Reshaping a nanobody against a DUF6894 domain

This site on a DUF6894 domain-containing protein from an Alphaproteobacteria bacterium posed a mixed chemical problem. Leucine, isoleucine and phenylalanine side chains from its helices and strands lay among many aspartates and glutamates, with a few basic residues nearby. A binder had to cover the greasy surface without stripping water from charges that it could not pair.

The target sequence was: MARYFFNLRSPDKFIPDTEGQEFANLVAAKEDGLIAVREILSELVKSGGVIDTSALEITDASGTVRATIPLRQALRFSAE

The starting nanobody was: QVQLQESGGGLVQPGGSLRLSCAASGDDVYFFAMGWYRQAPGHQRELVAVKRSGGKPRYTESVKGRFTISRDNARKMVYLQMNSLKPEDTAVYYCNALALYTVLGRLEGADYWGQGTQVTVSS

Predicted starting complex, target first:
Amino acid sequence: MARYFFNLRSPDKFIPDTEGQEFANLVAAKEDGLIAVREILSELVKSGGVIDTSALEITDASGTVRATIPLRQALRFSAE
Amino acid sequence: QVQLQESGGGLVQPGGSLRLSCAASGDDVYFFAMGWYRQAPGHQRELVAVKRSGGKPRYTESVKGRFTISRDNARKMVYLQMNSLKPEDTAVYYCNALALYTVLGRLEGADYWGQGTQVTVSS
Repeated sequence: MARYFFNLRSPDKFIPDTEGQEFANLVAAKEDGLIAVREILSELVKSGGVIDTSALEITDASGTVRATIPLRQALRFSAE
Repeated sequence: QVQLQESGGGLVQPGGSLRLSCAASGDDVYFFAMGWYRQAPGHQRELVAVKRSGGKPRYTESVKGRFTISRDNARKMVYLQMNSLKPEDTAVYYCNALALYTVLGRLEGADYWGQGTQVTVSS
């Protein structure tokens, strides 16, 4: 088990996750992070918000960034 | 815009149980994290439990194994099941949420707090 923090970095704002959550490993944290990003995208679409270069930053307890999930990365588009 | 309303507090004997509820309201708002804090007289407010939409809950050490946080995301509810209550659990319990929303098309976030509900554990 390890504690990971899901911070949201916007182009002009940083929304920290001060409490964090426990995960079995980084892979589990990244899987949950993708789910969180999809939920954020859902709210942006519903509100007509801009999907910019914001990203979810996953840090460990020392503050080291261990993964970054750009909001755009969770979008899927068909060729048609 | 965002409002949080707690309920379920009260007086209970040591060893007893209570279930706190918090109803969140707000249009076009995503509750990234919801949780419970408590404040006893003469003490600073302290975390009790927090839960993101996904992932595992986090608890302060003194309540692990006795308290369980859960969320109903569709109904925008968070709950705290408190079992094996002790006199030292006596406090005002506050619901807290980190809400994400948009302002002029831009993603914003802020913490919101309820008014608190009193929990008293005594014989």

All structures and mutational effects were inferred from computational predictions of the interface, not measured. Numbering is sequential along each chain and follows no antibody scheme.

At the start, the binder's CDR3 laid L98, L100 and L107 against target I15, I40, L8 and L44. In CDR1, Y30 and F32 rested on target E43 and A36, while R52 in CDR2 formed a salt bridge with target D32. Each variant was made from the best design so far, the incumbent, and compared with it.

The first variant, G105S in CDR3, scored below the starting design. The glycine had made a main-chain hydrogen bond to the backbone of target V50, and with serine the complex could not be placed reliably. Glycine allows conformations and close approaches that other residues resist, and this loop may have needed that freedom.

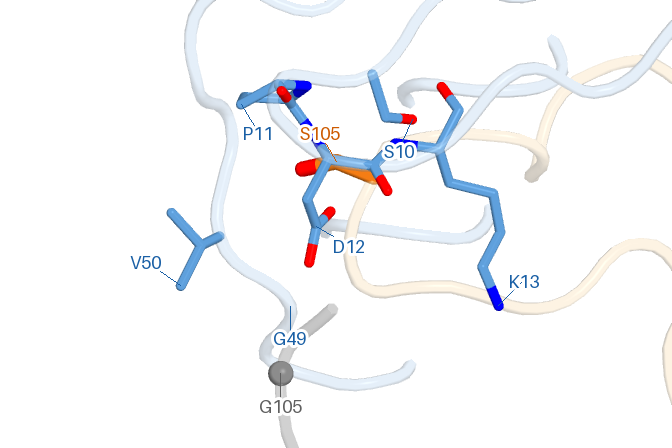
G105S is overlaid on the earlier pose near target D12, G49 and V50, with the old side chain gray, the new one orange and target residues blue. The close-ups each come from a single predicted structure, whose polar contacts are dashed; the text follows the consensus of the predictions, so the two can differ.

K56N in CDR2 came with G105V, and predicted binding was weaker. Binder K56 had no consistent partner, whereas G105 held the backbone bond to target V50. Again no dependable arrangement emerged. I suspected the loss of glycine, given the serine result, although the two mutations were not separated.

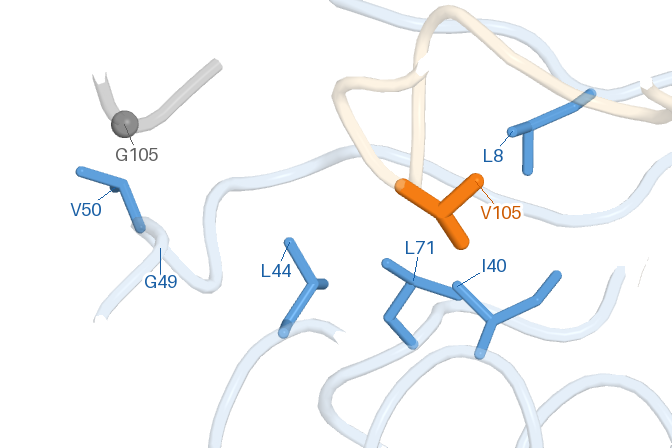
G105V is overlaid on the earlier pose beside target L44, G49 and V50.

With L107F in CDR3, predicted affinity fell. The leucine had nestled against target L8 and L44, and the variant had no well-defined binding mode. Phenylalanine is also hydrophobic, so its larger, flat ring was probably a poorer match in shape.

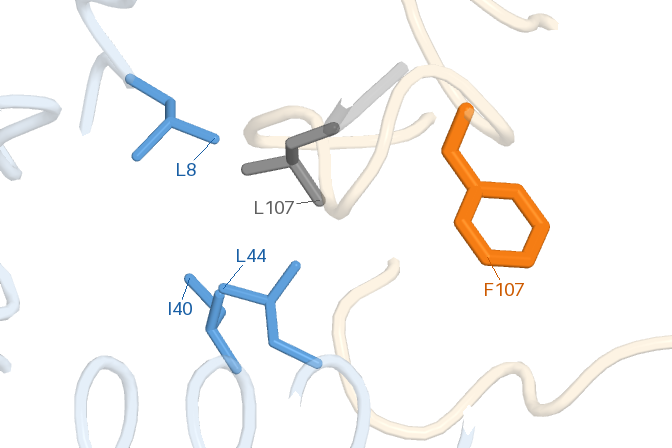
L107F is overlaid on the earlier pose among target L8, I40 and L44.

Y30F in CDR1 and R58N in CDR2 together left the modelled interaction about the same, and the starting design stayed. Phenylalanine leaned on target E43 as tyrosine had, suggesting that the hydroxyl was dispensable at this stage. Binder position 58 went from having no regular contact to grazing target Q21.

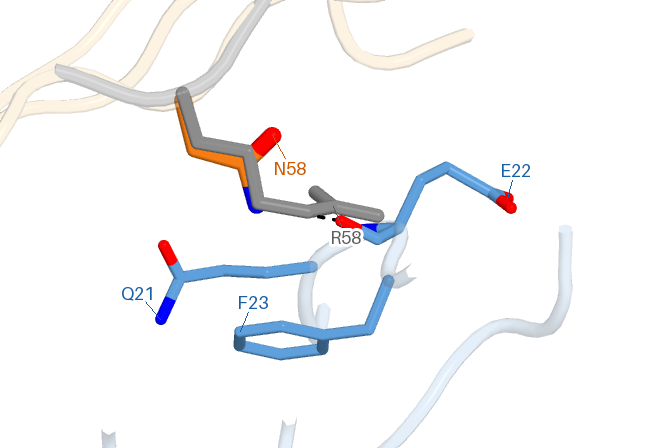
R58N is shown near target Q21, E22 and F23, with the old binder overlaid on the new pose.

G54Y in CDR2 underperformed in silico. The glycine had made no persistent contact, and the tyrosine variant could not be positioned with confidence, so the contacts offered no explanation.

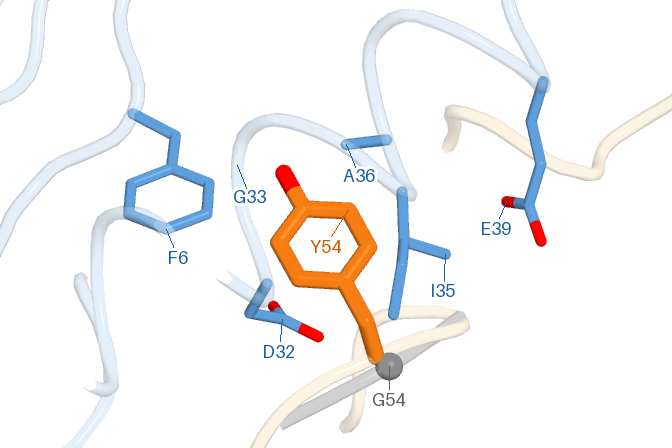
G54Y is overlaid on the earlier pose near target D32, I35, A36 and E39.

A33Y in CDR1 and R106Y in CDR3 made predicted binding stronger, and this variant became the incumbent. Binder Y33 brushed target D17 and T18, where alanine had lacked a steady partner. Position 106 traded a salt bridge with target D12 for packing against target V50 and D52, and binder L100 additionally reached target L8. Surface buried by a ring may have been worth more than the ion pair, but neither tyrosine could be credited alone.

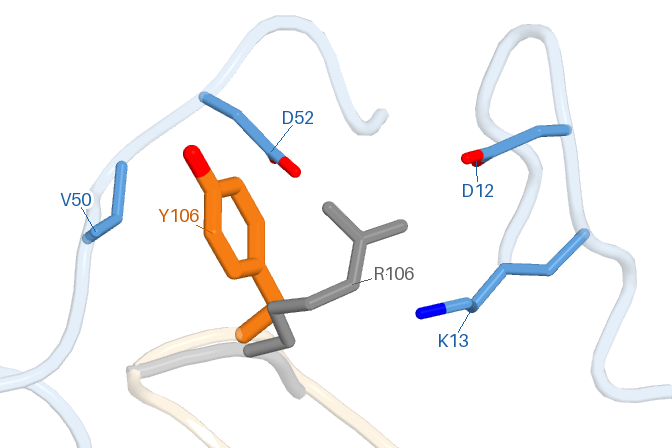
R106Y is shown with target D12, K13, V50 and D52.

When L100R and T102H were introduced into CDR3, predicted affinity fell sharply. Binder L100 had sat among target L8, I15 and I40, while T102 only skimmed target L44, S47 and G49. The variant gave no trustworthy complex. Forcing a charge into that hydrophobic cluster seemed the likelier cause, though the histidine may have contributed.

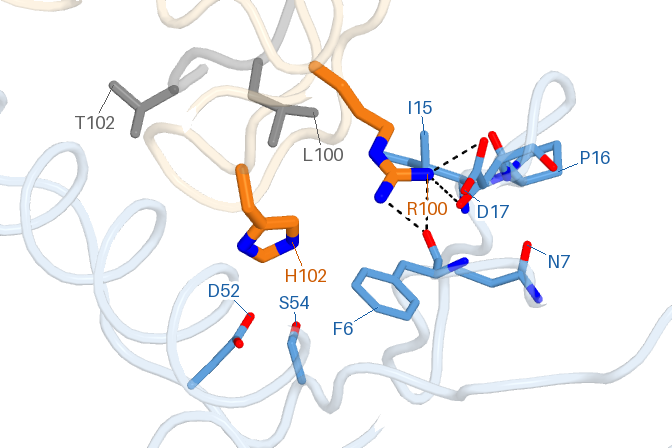
L100R and T102H are shown with target F6, I15, D17 and D52.

The pairing of K56L with G109M scored below the incumbent. Binder position 56 lost a backbone hydrogen bond to target Q21, although R58 gained a bond to the backbone of target G20. In CDR3, methionine pressed on target L8 and I15, where glycine had only grazed I15. Meanwhile binder L98, L100 and E108 lost their packing on target I15, L8 and K13, respectively. The methionine may simply have competed with its neighbours for surface already covered.

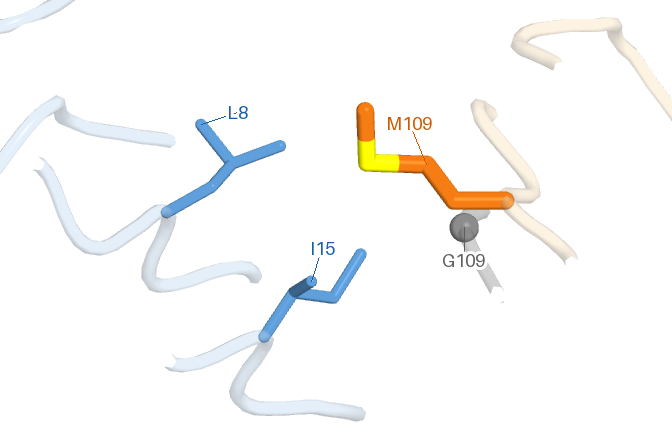
G109M is shown beside target L8 and I15.

G54R on its own strengthened the modelled interaction and was carried forward. Glycine had scarcely reached target D32, but arginine formed salt bridges with both D32 and E39 and lay against I35 and E39. A long aliphatic stem ending in a positive charge appeared well suited to this helix face, where acids flank a hydrophobic residue. The gain came despite binder L98 losing its packing on target I15.

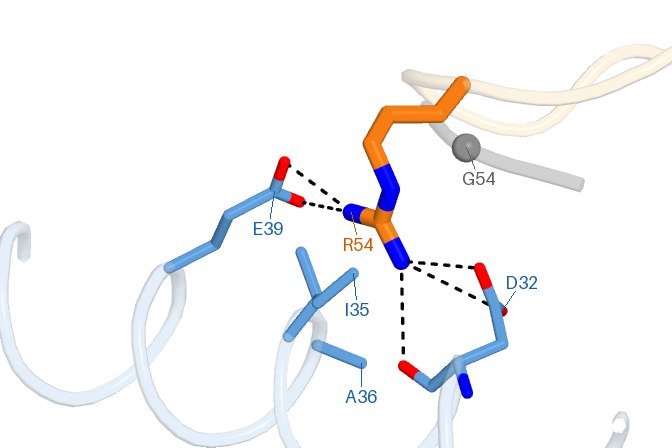
G54R is shown with target D32, I35, A36 and E39.

D28H in CDR1, combined with R54W, scored about level with the incumbent and was not kept. Tryptophan gave up the salt bridges but hydrogen-bonded to target D32 and spread over D32, I35, A36 and E39. Binder position 28 left target S47, and other contacts rearranged: binder Y30 let go of target E39 and I40, for example, while F32 picked up target A36. Broad packing may have substituted for charge pairing, though D28H clouded the comparison.

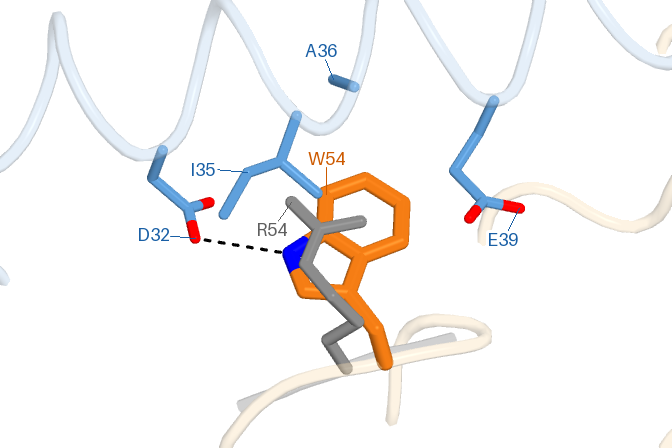
R54W is shown with target D32, I35, A36 and E39.

For R52G with R54Y, predicted binding was far weaker. Binder R52 had packed against target F6 and Q21, hydrogen-bonded to Q21 and paired with D32; glycine offered only a backbone bond to Q21. Binder Y54 still covered the helix and hydrogen-bonded to target E39, and contacts appeared elsewhere with target M1, D17 and E19. Removing both arginine partners of target D32, along with the packing of R52, plausibly outweighed those additions.

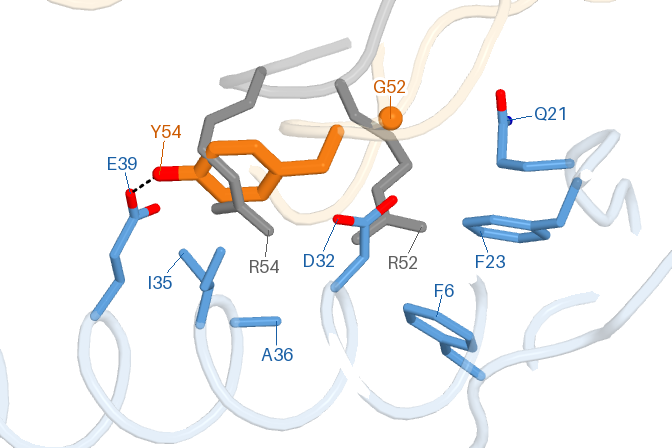
R52G and R54Y are shown with target F6, Q21, D32, I35 and E39.

V50R in the binder's CDR2 scored far below the incumbent. The valine had rested against target E19, so a salt bridge might have seemed available, yet no reliable complex was predicted. There was probably too little room for arginine, however attractive the neighbouring charge.

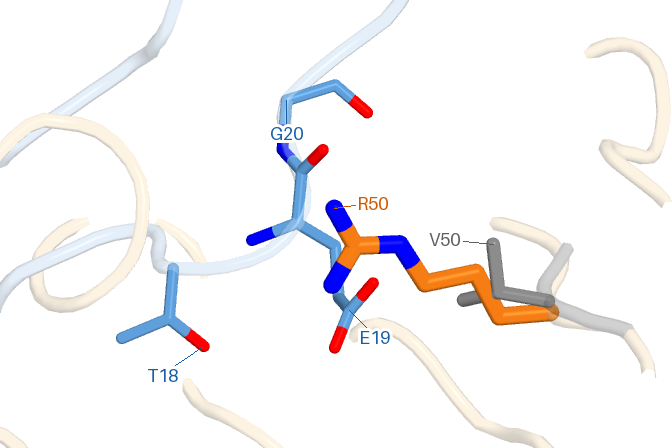
Binder V50R is overlaid on the earlier pose beside target T18, E19 and G20.

R54E, Y106R and E108D together made the modelled interaction much weaker. Binder E54 put a carboxylate near target E39, replacing salt bridges with a likely repulsion. Position 106 exchanged packing on target V50 for salt bridges with target D12 and D52, and binder D108 paired with target K13. These new ion pairs did not rescue the variant. The charge reversal at 54 was the obvious suspect, but it was not isolated.

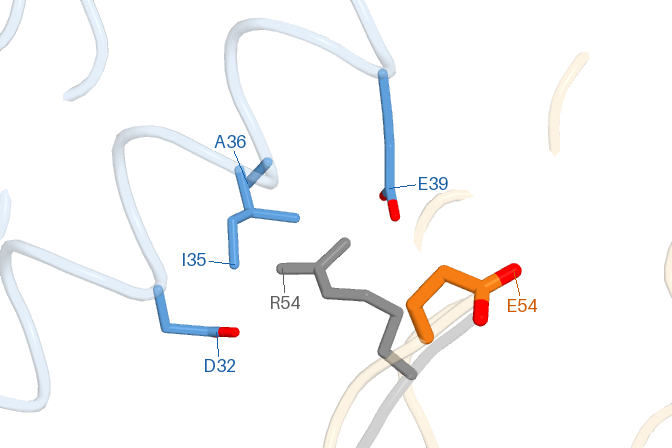
R54E is shown with target D32, I35, A36 and E39.

Tried alone, E108D underperformed in silico. Glutamate had only lightly touched target K13 and I15, whereas aspartate packed against K13 and formed a salt bridge with it. Elsewhere, binder Y30 lost its contact with target I40. The local contacts did not explain the decline, but its smaller size suggested that R54E, Y106R or both had deepened the preceding one.

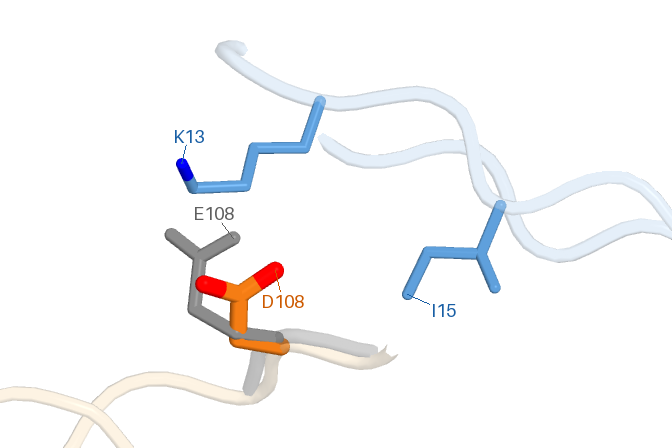
E108D is shown beside target K13 and I15.

When E108D was joined by D28R and D111T, predicted affinity rose, and all three entered the incumbent. Binder D108 again paired with target K13. Position 28 loosened its contact with target S47, position 111 lost a glancing one with target T18, and binder Y30 and R52 shed some packing. Since E108D alone had scored lower, the benefit apparently required one or both of its companions. Direct contacts did not account for it, though making the binder less negative may have eased its approach to an acidic surface.

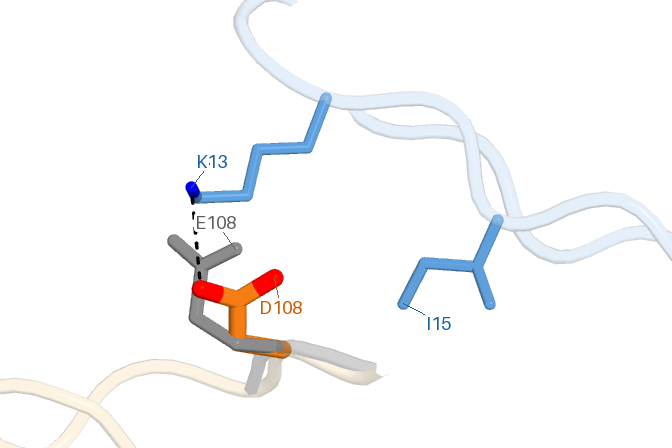
E108D, here accompanied by D28R and D111T, is shown beside target K13 and I15.

The variant carrying Y33P, R54E and G109S scored far below that incumbent. Proline lost the tyrosine's hydrogen bond to target T18 and its packing on E19. Binder E54 again forfeited the salt bridges and sat near the like charge of target E39, while S109 made fuller contact with target I15 than glycine had. The binder shifted, and its Y37, R52 and L100 lost interactions with target E19, Q21 and L8, respectively. Charge repulsion and proline's backbone constraint could both have contributed.

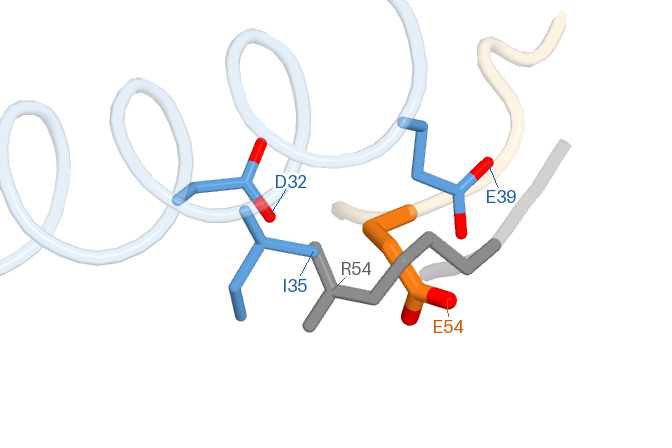
R54E is shown with target D32, I35 and E39.

The best design overall carried D28R, A33Y, G54R, R106Y, E108D and D111T. It scored far above the start, and its interface was predicted with confidence.

Its sequence was: QVQLQESGGGLVQPGGSLRLSCAASGDRVYFFYMGWYRQAPGHQRELVAVKRSRGKPRYTESVKGRFTISRDNARKMVYLQMNSLKPEDTAVYYCNALALYTVLGYLDGATYWGQGTQVTVSS

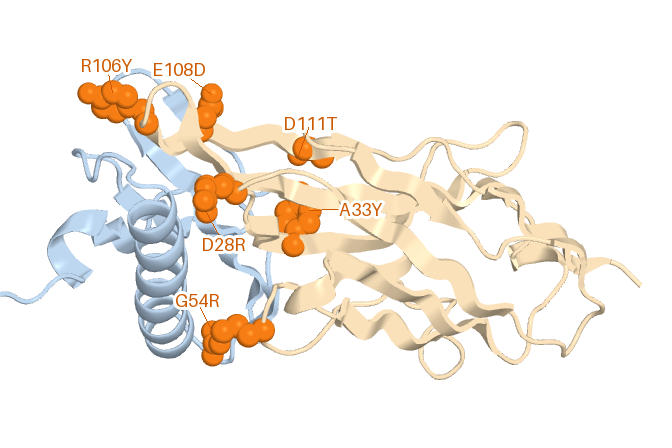
The final complex is shown with the target pale blue, the binder pale orange and the side chains that differ from the start as orange spheres.

Taken together, the predictions favored a binder that met the hydrophobic patch with CDR3: leucine at 100 against target L8, I15 and I40, and leucine at 107 against target L8, I40 and L44. Beside them, glycine at 105 bonded to the backbone of target V50, and tyrosine at 106 covered target V50 and D52. On the acidic helix they favored arginines, with binder R52 pairing with target D32 and R54 spanning D32 and E39, although tryptophan at 54 looked a possible alternative. Around target T18 and E19, the best model used binder Y33, Y37, R58 and a compact valine at 50.

The predictions argued against replacing binder G105, enlarging L107 to phenylalanine or putting arginine at 50. Less directly, because the mutations came in combinations, they disfavored charge at 100, an acid at 54, bulk at 109, proline at 33 and the loss of R52. A less negative binder seemed to suit this target, provided that the added positive charge had room and left the hydrophobic packing intact.